# Variants of an Antibody Fv against a Reverse Transcriptase-like Protein

The surface covered by the binder was a shallow, mixed one: a glycine-containing loop with an exposed phenylalanine and a glutamate, flanked by the ends of two helices and the edge of a strand. The target was a reverse transcriptase-like protein from Nostocaceae, and the binder an antibody Fv. All structures and all changes in binding described here came from a structure prediction model's view of each variant; nothing was measured.

Target sequence: MHYYSHPGFNHISSSQVTVYCYAISKKNPGWSIAATYNLDRKILATTRQYLGDVPKNIAEYHSIILGLKKSQELNFRNVMLCSNNLRVINQLQGFGEVDDLALMPLYHQVILLLSRFQFYKLEYRSWSEMKVMFSTILDMTEK

Starting design: VH: EVQLQQSGPELVQPGASVKISCKTSGYTFEYSPIHWVKQSHGKSLEWIGGIRPLLRQPSYKQSFKDKATLTVDKSSSTAYMELNSLTSEDSAVYYCATRSHKYWGQGTLVTVSA VL: DILLTQSPAILSVSPGERVSFSCRASQSVSQPRHWFQQRINGSPRLLIEYTKPLSSGIPSRFSGSGSGTDFTLTINSVESEDIADYYCQQGYQGGATFGSGTKLEIK

A model of the two together, with the target as the first chain:
Amino acid sequence: MHYYSHPGFNHISSSQVTVYCYAISKKNPGWSIAATYNLDRKILATTRQYLGDVPKNIAEYHSIILGLKKSQELNFRNVMLCSNNLRVINQLQGFGEVDDLALMPLYHQVILLLSRFQFYKLEYRSWSEMKVMFSTILDMTEK
Amino acid sequence: EVQLQQSGPELVQPGASVKISCKTSGYTFEYSPIHWVKQSHGKSLEWIGGIRPLLRQPSYKQSFKDKATLTVDKSSSTAYMELNSLTSEDSAVYYCATRSHKYWGQGTLVTVSA
Amino acid sequence: DILLTQSPAILSVSPGERVSFSCRASQSVSQPRHWFQQRINGSPRLLIEYTKPLSSGIPSRFSGSGSGTDFTLTINSVESEDIADYYCQQGYQGGATFGSGTKLEIK
């Protein structure tokens, strides 16, 4: 089973993307990154944002915001969002609490961004599965 | 403080419909999911469905998709569940819960009389 | 759909004993396991999100563990206020499933 296609998702539209989101960890995350792929597994965009010294969950939420905003910019109506942060995925799926006051505005922003898509799917992926999706970004991210 | 206040008990005849309300306060209504759960007397909890108000697309357990209809009213921060074509099998306590099921309403007893 | 099987249906223990509640999923799961307590005439109460107790309002004697298809709720030293039904839950996007429940009795 490949993580790039999902039978239920394909019933809705051919206008879909898969977004892989990650915070690069080097002691404290310095960067949030996202990679956007089409159905043919071709990369459409990579985005990154330097955040400095912030907690990893903050950086993870920012990576999701980057990916969703880029997908909306590219005019896709259907998105599959992939992350290796199970806690964040559970929070966004409605089965994890967001008690941290610093996370709450970011959580609200992600929910608002998701509301602008026709359909969305949230998926956990292990780092080994996601790592290959970032190979170009990881090689190019020096700051 | 997060609170969920459900409408009072219902005694209804078979074939009727009932609409249960769940008025919420103490959190940002539109961003968090509302879940509905059935508990027949002496039995386990059964998830019926859920809705996140901002997204307005409800999800249902397959066995309830023709039984229950979930809606929200954002202006009053209230969620609703309508149960149609009631039978004695629908007699139960119905709960609303929000977020990760951390906060629960007090339950609404529905009794379908023979 | 994922089925959650709880066993046994009834646990009878003495005050102060350590007790464990078993929950088995029909499929291997990567998501956290939730546990709920329901006292007689009460609404369900979330005890465990993930494998750890919630930080506020839940006594430290409650803990969760497990991986794959098997997960466990443990009470280190049972108190009389712990008399209740206990349910496990698995949530996912677009759905959730509750276990069959285990009743805790104190001798």

Residues with the prefix H: or L: belonged to the binder's heavy or light chain, and those without a prefix to the target. Numbering ran sequentially along each chain.

In the starting model, the heavy chain covered most of the site. H:Tyr31, H:Arg52 and H:Leu54 lay along the helix bearing Tyr107, His108 and Ile111, while H:Arg99 and H:Ser100 met the loop from Phe95 to Val98. The light chain reached Arg87 and Asn90 through L:Tyr50 and Phe95 through L:His34. Each variant below was compared with the incumbent, the best design so far.

## 1. L:Tyr50 to proline, L:Gly91 to glutamine

This variant placed proline in place of L:Tyr50 (CDR-L2) and glutamine in place of L:Gly91 (CDR-L3). It was predicted to bind about as well as the starting design, which remained the incumbent. The tyrosine had rested against Arg87 and Asn90, and proline held neither. Glutamine, in turn, made a fuller contact with Phe95. The whole pose also shifted, so the balance could not be assigned to either mutation.

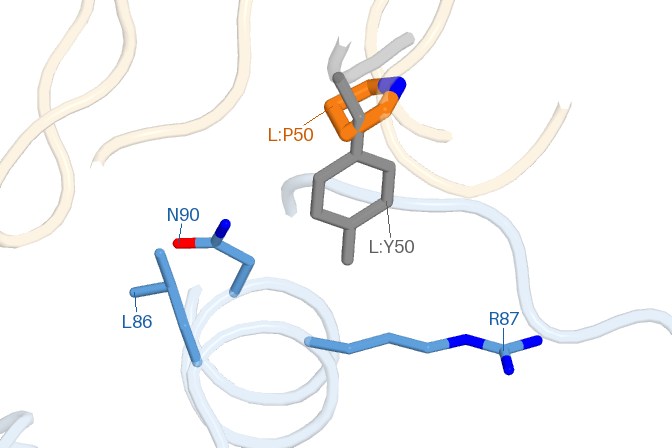
Proline in place of L:Tyr50, near Leu86, Arg87 and Asn90; the old side chain is gray, the new one orange and the target's residues blue. Throughout, dashed lines are the polar contacts of just the one model drawn; a bond that most other predictions lack is treated as absent in the text.

## 2. H:Ser32 to tyrosine, L:Gly91 to threonine

Tyrosine in place of H:Ser32 (CDR-H1) and threonine in place of L:Gly91 gave a better predicted binder, and this variant became the incumbent. H:Ser32 had hardly met Tyr107; the tyrosine lay against it and hydrogen-bonded to His108. Threonine added a hydrogen bond to Asn90 and contact with Phe95. Both sites gained, plausibly because each new side chain offered both bulk and a polar group, but their shares were not separated.

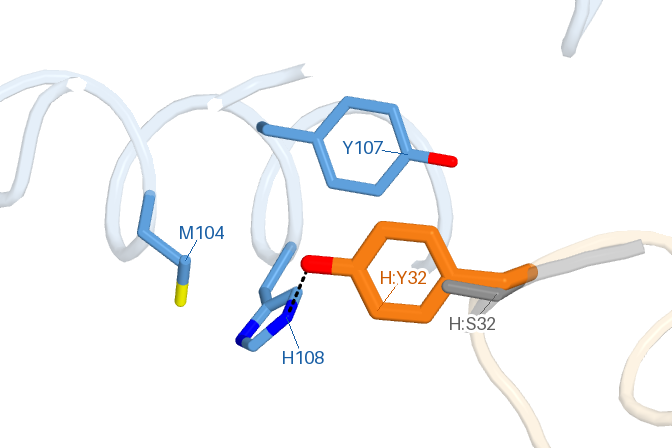
Tyrosine in place of H:Ser32, near Met104, Tyr107 and His108.

## 3. H:Tyr31 to leucine, L:Gly95 to proline

With leucine in place of H:Tyr31 (CDR-H1) and proline in place of L:Gly95 (CDR-L3), the variant underperformed the incumbent in silico and was set aside. Leucine kept the contacts with His108 and Ile111, and the backbone hydrogen bond to Tyr107 persisted. Proline touched Met1 and Tyr3 only lightly. The neighboring H:Tyr32 lost its hydrogen bond to His108, which may have contributed, though the contacts did not show which mutation was responsible.

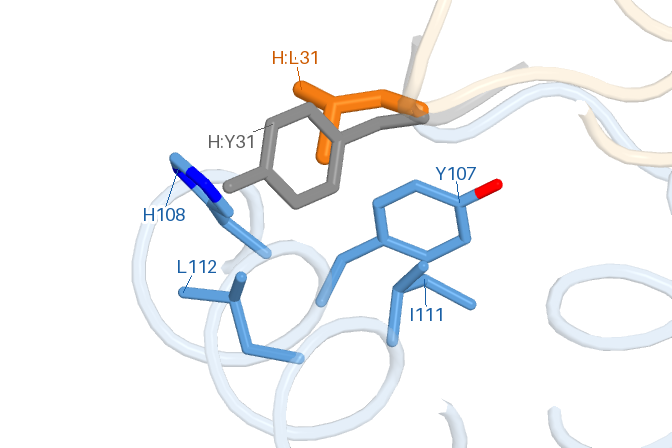
Leucine in place of H:Tyr31, near Tyr107, His108, Ile111 and Leu112.

## 4. H:Tyr32 to phenylalanine, H:Ser100 to methionine

Phenylalanine in place of H:Tyr32 and methionine in place of H:Ser100 (CDR-H3) left predicted binding essentially level, and the incumbent stood. Phenylalanine held Tyr107 and reached Met104, but without a hydroxyl it lost the bond to His108. Methionine still lay against Phe95, Gly96 and Glu97, while the serine's hydrogen bonds to that loop's backbone disappeared. Retained nonpolar contact may have offset the lost polar ones.

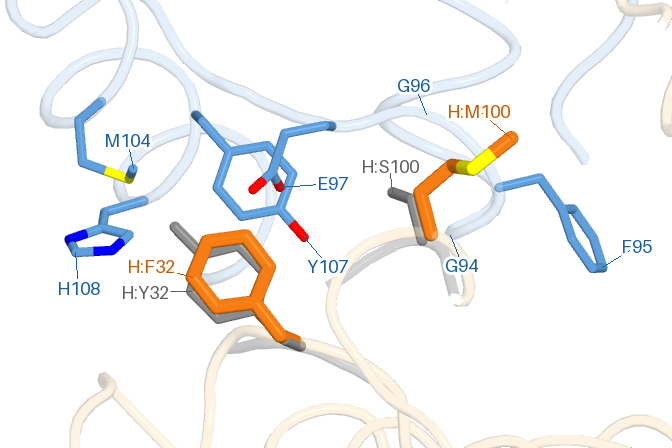
Methionine in place of H:Ser100 and phenylalanine in place of H:Tyr32, near the loop from Gly94 to Glu97 and the helix residues Met104, Tyr107 and His108.

## 5. H:Tyr31 to phenylalanine, H:His101 to phenylalanine

Phenylalanine in place of both H:Tyr31 and H:His101 (CDR-H3) outperformed the incumbent in silico and replaced it. At position 31 the ring kept its contacts with His108 and Ile111 and added Leu112. At position 101 phenylalanine still met Phe95, as histidine had. Less polar side chains probably suited these greasy neighbors, although the two mutations were never tested apart.

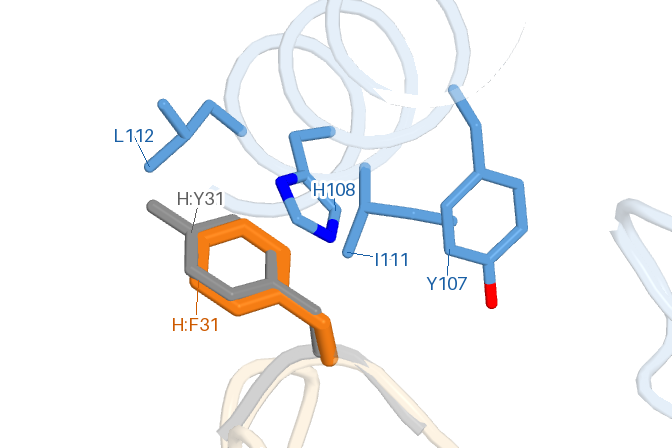
Phenylalanine in place of H:Tyr31, near Tyr107, His108, Ile111 and Leu112.

## 6. L:Thr91 to tyrosine, L:Gly95 to leucine

Tyrosine in place of L:Thr91 and leucine in place of L:Gly95 produced no clear change in predicted binding, so the incumbent was kept. Threonine's hydrogen bonds to Asn90 were exchanged for one from tyrosine to the backbone of Phe95. Leucine gained contact with His2 and Tyr3. Elsewhere, L:Pro32 and L:Tyr92 let go of Asn90 and Leu86, so gains and losses appeared to offset each other.

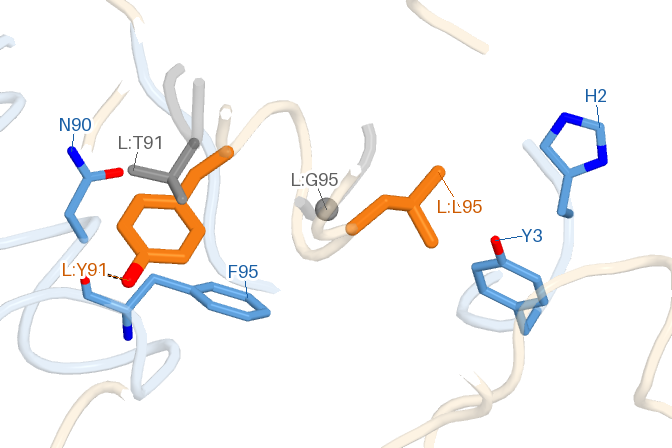
Tyrosine in place of L:Thr91 and leucine in place of L:Gly95, near His2, Tyr3, Asn90 and Phe95.

## 7. H:Arg99 to tryptophan, L:Gly94 to methionine

The variant with tryptophan in place of H:Arg99 (CDR-H3) and methionine in place of L:Gly94 (CDR-L3) was a poorer predicted binder, and neither mutation was carried forward. H:Arg99 had formed a salt bridge with Glu97. Tryptophan turned to Met104 instead, and methionine barely met Gln93. The likeliest reason was the loss of a positive charge opposite Glu97, since tryptophan has none to offer.

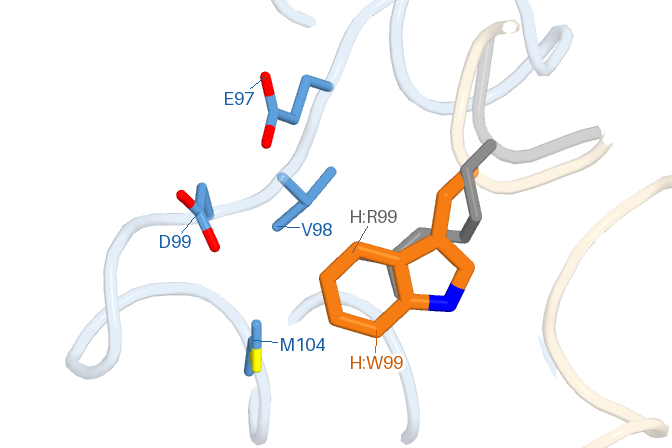
Tryptophan in place of H:Arg99, near Glu97, Val98, Asp99 and Met104.

## 8. H:Ser59 to arginine, H:Phe101 to tyrosine

Arginine in place of H:Ser59 (CDR-H2) and tyrosine in place of H:Phe101 made for a poorer predicted binder, leaving the incumbent unchanged. Arginine found no lasting partner on the target, just as serine had found none. Tyrosine gave up the contact with Phe95 that phenylalanine had made, and H:Trp47 lost Phe95 as well. The added hydroxyl may have fitted poorly beside that ring, but the paired mutation left this uncertain.

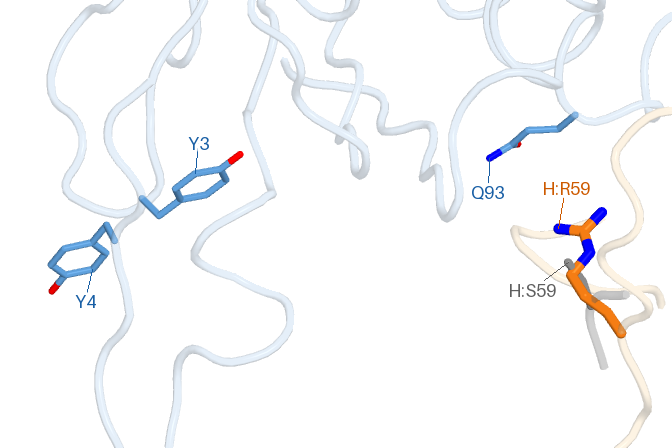
Arginine in place of H:Ser59, near Tyr3, Tyr4 and Gln93.

## 9. H:Gln57 to lysine, L:Tyr92 to leucine

Lysine in place of H:Gln57 (CDR-H2) and leucine in place of L:Tyr92 (CDR-L3) ranked level with the incumbent, which was retained. Glutamine had lain against Tyr120 and hydrogen-bonded to its backbone; lysine only grazed Phe119. Leucine likewise dropped tyrosine's contacts with Leu86 and Tyr124. That so much contact went without a clear penalty suggested that these edge positions contributed little to the prediction.

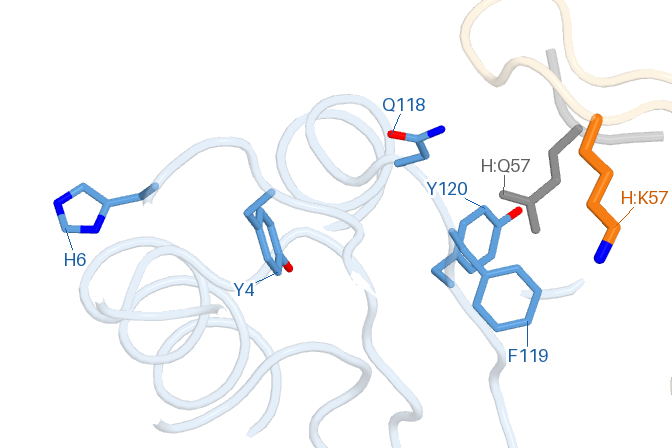
Lysine in place of H:Gln57, near Tyr4, His6, Gln118, Phe119 and Tyr120.

## 10. H:Tyr32 to methionine, L:Glu49 to tyrosine

Methionine in place of H:Tyr32 and tyrosine in place of L:Glu49 (framework) underperformed the incumbent in silico, and the variant was dropped. Methionine kept no steady contact, losing both Tyr107 and His108. The new tyrosine still met Glu97 and hydrogen-bonded to Asp99, but H:Arg99 no longer lay against Glu97. The loss of an aromatic ring at position 32 was a plausible cause, given that phenylalanine had held Tyr107 there.

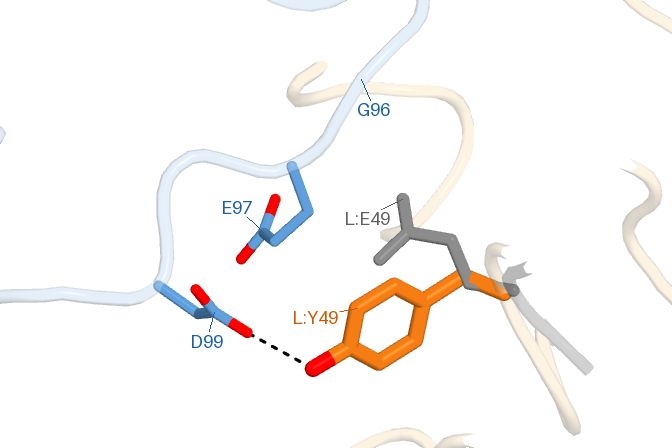
Tyrosine in place of L:Glu49, near Gly96, Glu97 and Asp99.

## 11. H:Ser100 to glycine, L:Gln31 to glutamate

Glycine in place of H:Ser100 and glutamate in place of L:Gln31 (CDR-L1) gave a better predicted binder and a new incumbent. Serine had hydrogen-bonded to the backbone of Gly94, Gly96 and Glu97; glycine, having no side chain, only brushed the loop. Glutamate made no more than a light contact with Leu86. H:Tyr32 gained contact with His108, but on the whole the contacts did not explain the improvement.

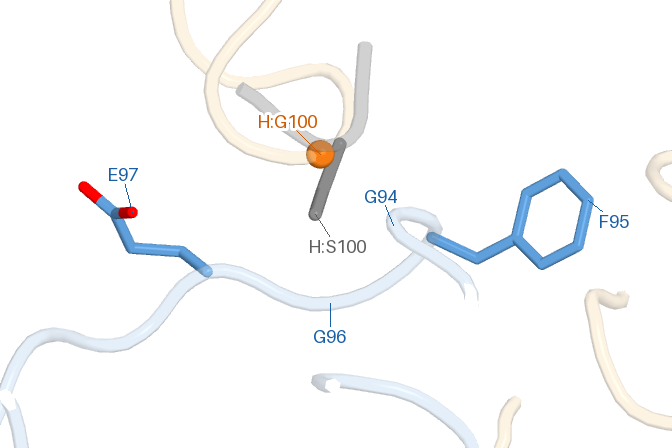
Glycine in place of H:Ser100, near Gly94, Phe95, Gly96 and Glu97.

## 12. H:Gly100 to tyrosine, L:Tyr50 to serine

Tyrosine in place of H:Gly100 and serine in place of L:Tyr50 made a far poorer predicted binder, and the incumbent held. The new tyrosine pressed against the whole stretch from Gly94 to Glu97, yet H:Arg99 lost its salt bridge with Glu97. Serine gave up Arg87, a contact that proline had also lost earlier without clear harm. Tyrosine's bulk beside H:Arg99 may have disturbed the charged pair.

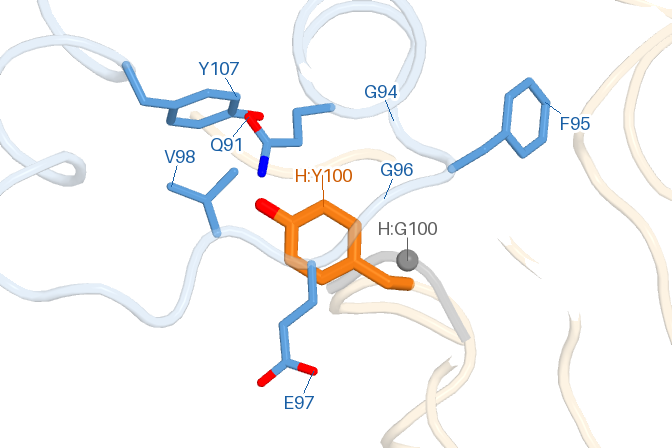
Tyrosine in place of H:Gly100, near Gln91, the loop from Gly94 to Val98, and Tyr107.

## 13. H:Leu54 to isoleucine, H:Gly100 to aspartate

This variant, with isoleucine in place of H:Leu54 (CDR-H2) and aspartate in place of H:Gly100, was again a far poorer predicted binder than the incumbent, which was left unaltered. Isoleucine kept Ser115 but lost Ile111 and Leu112. Aspartate hydrogen-bonded to the backbone of Gly96 and Glu97, yet it also set a negative charge beside the negative Glu97, a likely source of repulsion. Either mutation could have contributed.

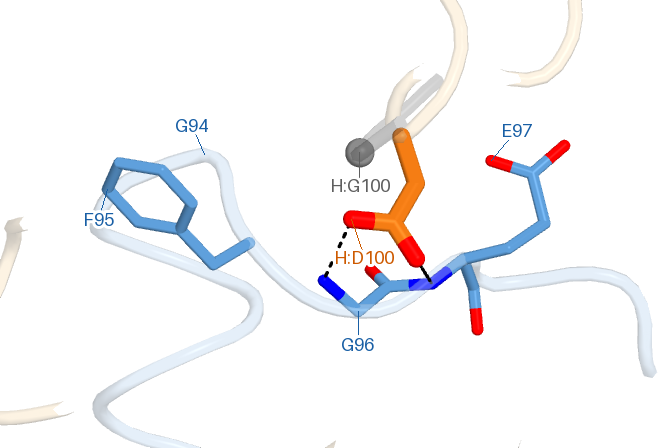
Aspartate in place of H:Gly100, near Gly94, Phe95, Gly96 and Glu97.

## 14. H:Phe31 to threonine, H:Gly100 to valine

Threonine in place of H:Phe31 and valine in place of H:Gly100 yielded a poorer predicted binder, so the incumbent survived. Threonine hydrogen-bonded to His108 but no longer reached Leu112, as might be expected of a smaller, more polar side chain. Valine met Gly94, Phe95 and Gly96 more fully than glycine had. H:Arg52 meanwhile lost its hydrogen bond to Tyr107, and the separate effects stayed unresolved.

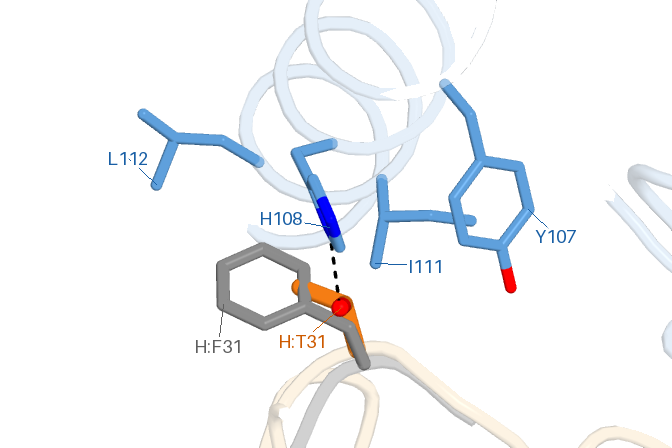
Threonine in place of H:Phe31, near Tyr107, His108, Ile111 and Leu112.

## 15. H:Phe31 to methionine, L:Ser30 to asparagine

Methionine in place of H:Phe31 and asparagine in place of L:Ser30 (CDR-L1) left predicted binding much as it was, and the incumbent was not replaced. Methionine preserved every contact of phenylalanine, with His108, Ile111 and Leu112, consistent with a long nonpolar side chain being acceptable there. Asparagine gained contact with Leu86, with no evident benefit.

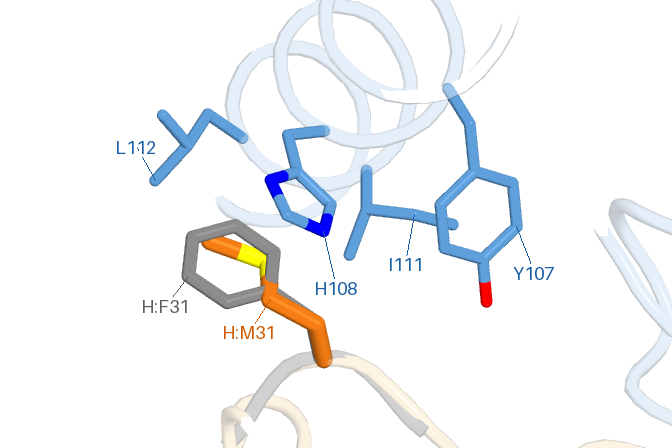
Methionine in place of H:Phe31, near Tyr107, His108, Ile111 and Leu112.

## The final design and what the target favored

The best design was the incumbent from the eleventh variant, carrying H:Phe31, H:Tyr32, H:Gly100, H:Phe101, L:Glu31 and L:Thr91. It was a far better predicted binder than the starting design.

Final design: VH: EVQLQQSGPELVQPGASVKISCKTSGYTFEFYPIHWVKQSHGKSLEWIGGIRPLLRQPSYKQSFKDKATLTVDKSSSTAYMELNSLTSEDSAVYYCATRGFKYWGQGTLVTVSA VL: DILLTQSPAILSVSPGERVSFSCRASQSVSEPRHWFQQRINGSPRLLIEYTKPLSSGIPSRFSGSGSGTDFTLTINSVESEDIADYYCQQTYQGGATFGSGTKLEIK

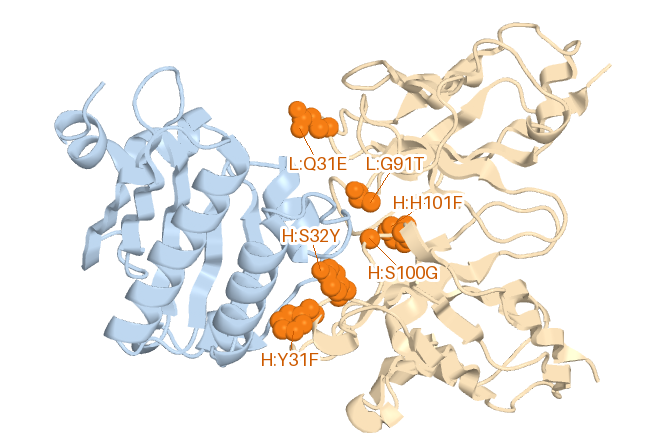
The whole final complex, with the target in pale blue, the binder in pale orange, and the side chains that differ from the start as orange spheres.

The predictions favored a heavy chain that carried most of the interface. Against the helix of Tyr107, His108, Ile111 and Leu112, position H:31 favored a large nonpolar side chain: phenylalanine, with methionine about equal. Threonine and leucine appeared in poorer variants, each alongside another mutation. Position H:32 favored an aromatic ring against Tyr107; tyrosine and phenylalanine ranked alike, whereas methionine accompanied a decline. H:Leu54 was best left alone, though its one replacement was tested together with an unfavorable partner.

At the loop, the predictions favored a positive charge at H:99 to pair with Glu97, and phenylalanine at H:101 against Phe95. Glycine was the favored residue at H:100. Tyrosine, aspartate and valine there all came with losses, despite making more contact, so filling that space was best avoided, and a negative charge near Glu97 especially so. Even so, methionine had matched serine at this position in an earlier background, so size alone was not a settled rule.

The light chain appeared more forgiving. Threonine at L:91, able to hydrogen-bond to Asn90 and touch Phe95, was part of an improvement, but tyrosine did about as well. Changes at L:92 and H:57 cost little. Because every variant combined two mutations, these preferences remained inferences from predictions, to be tested one residue at a time and then by experiment.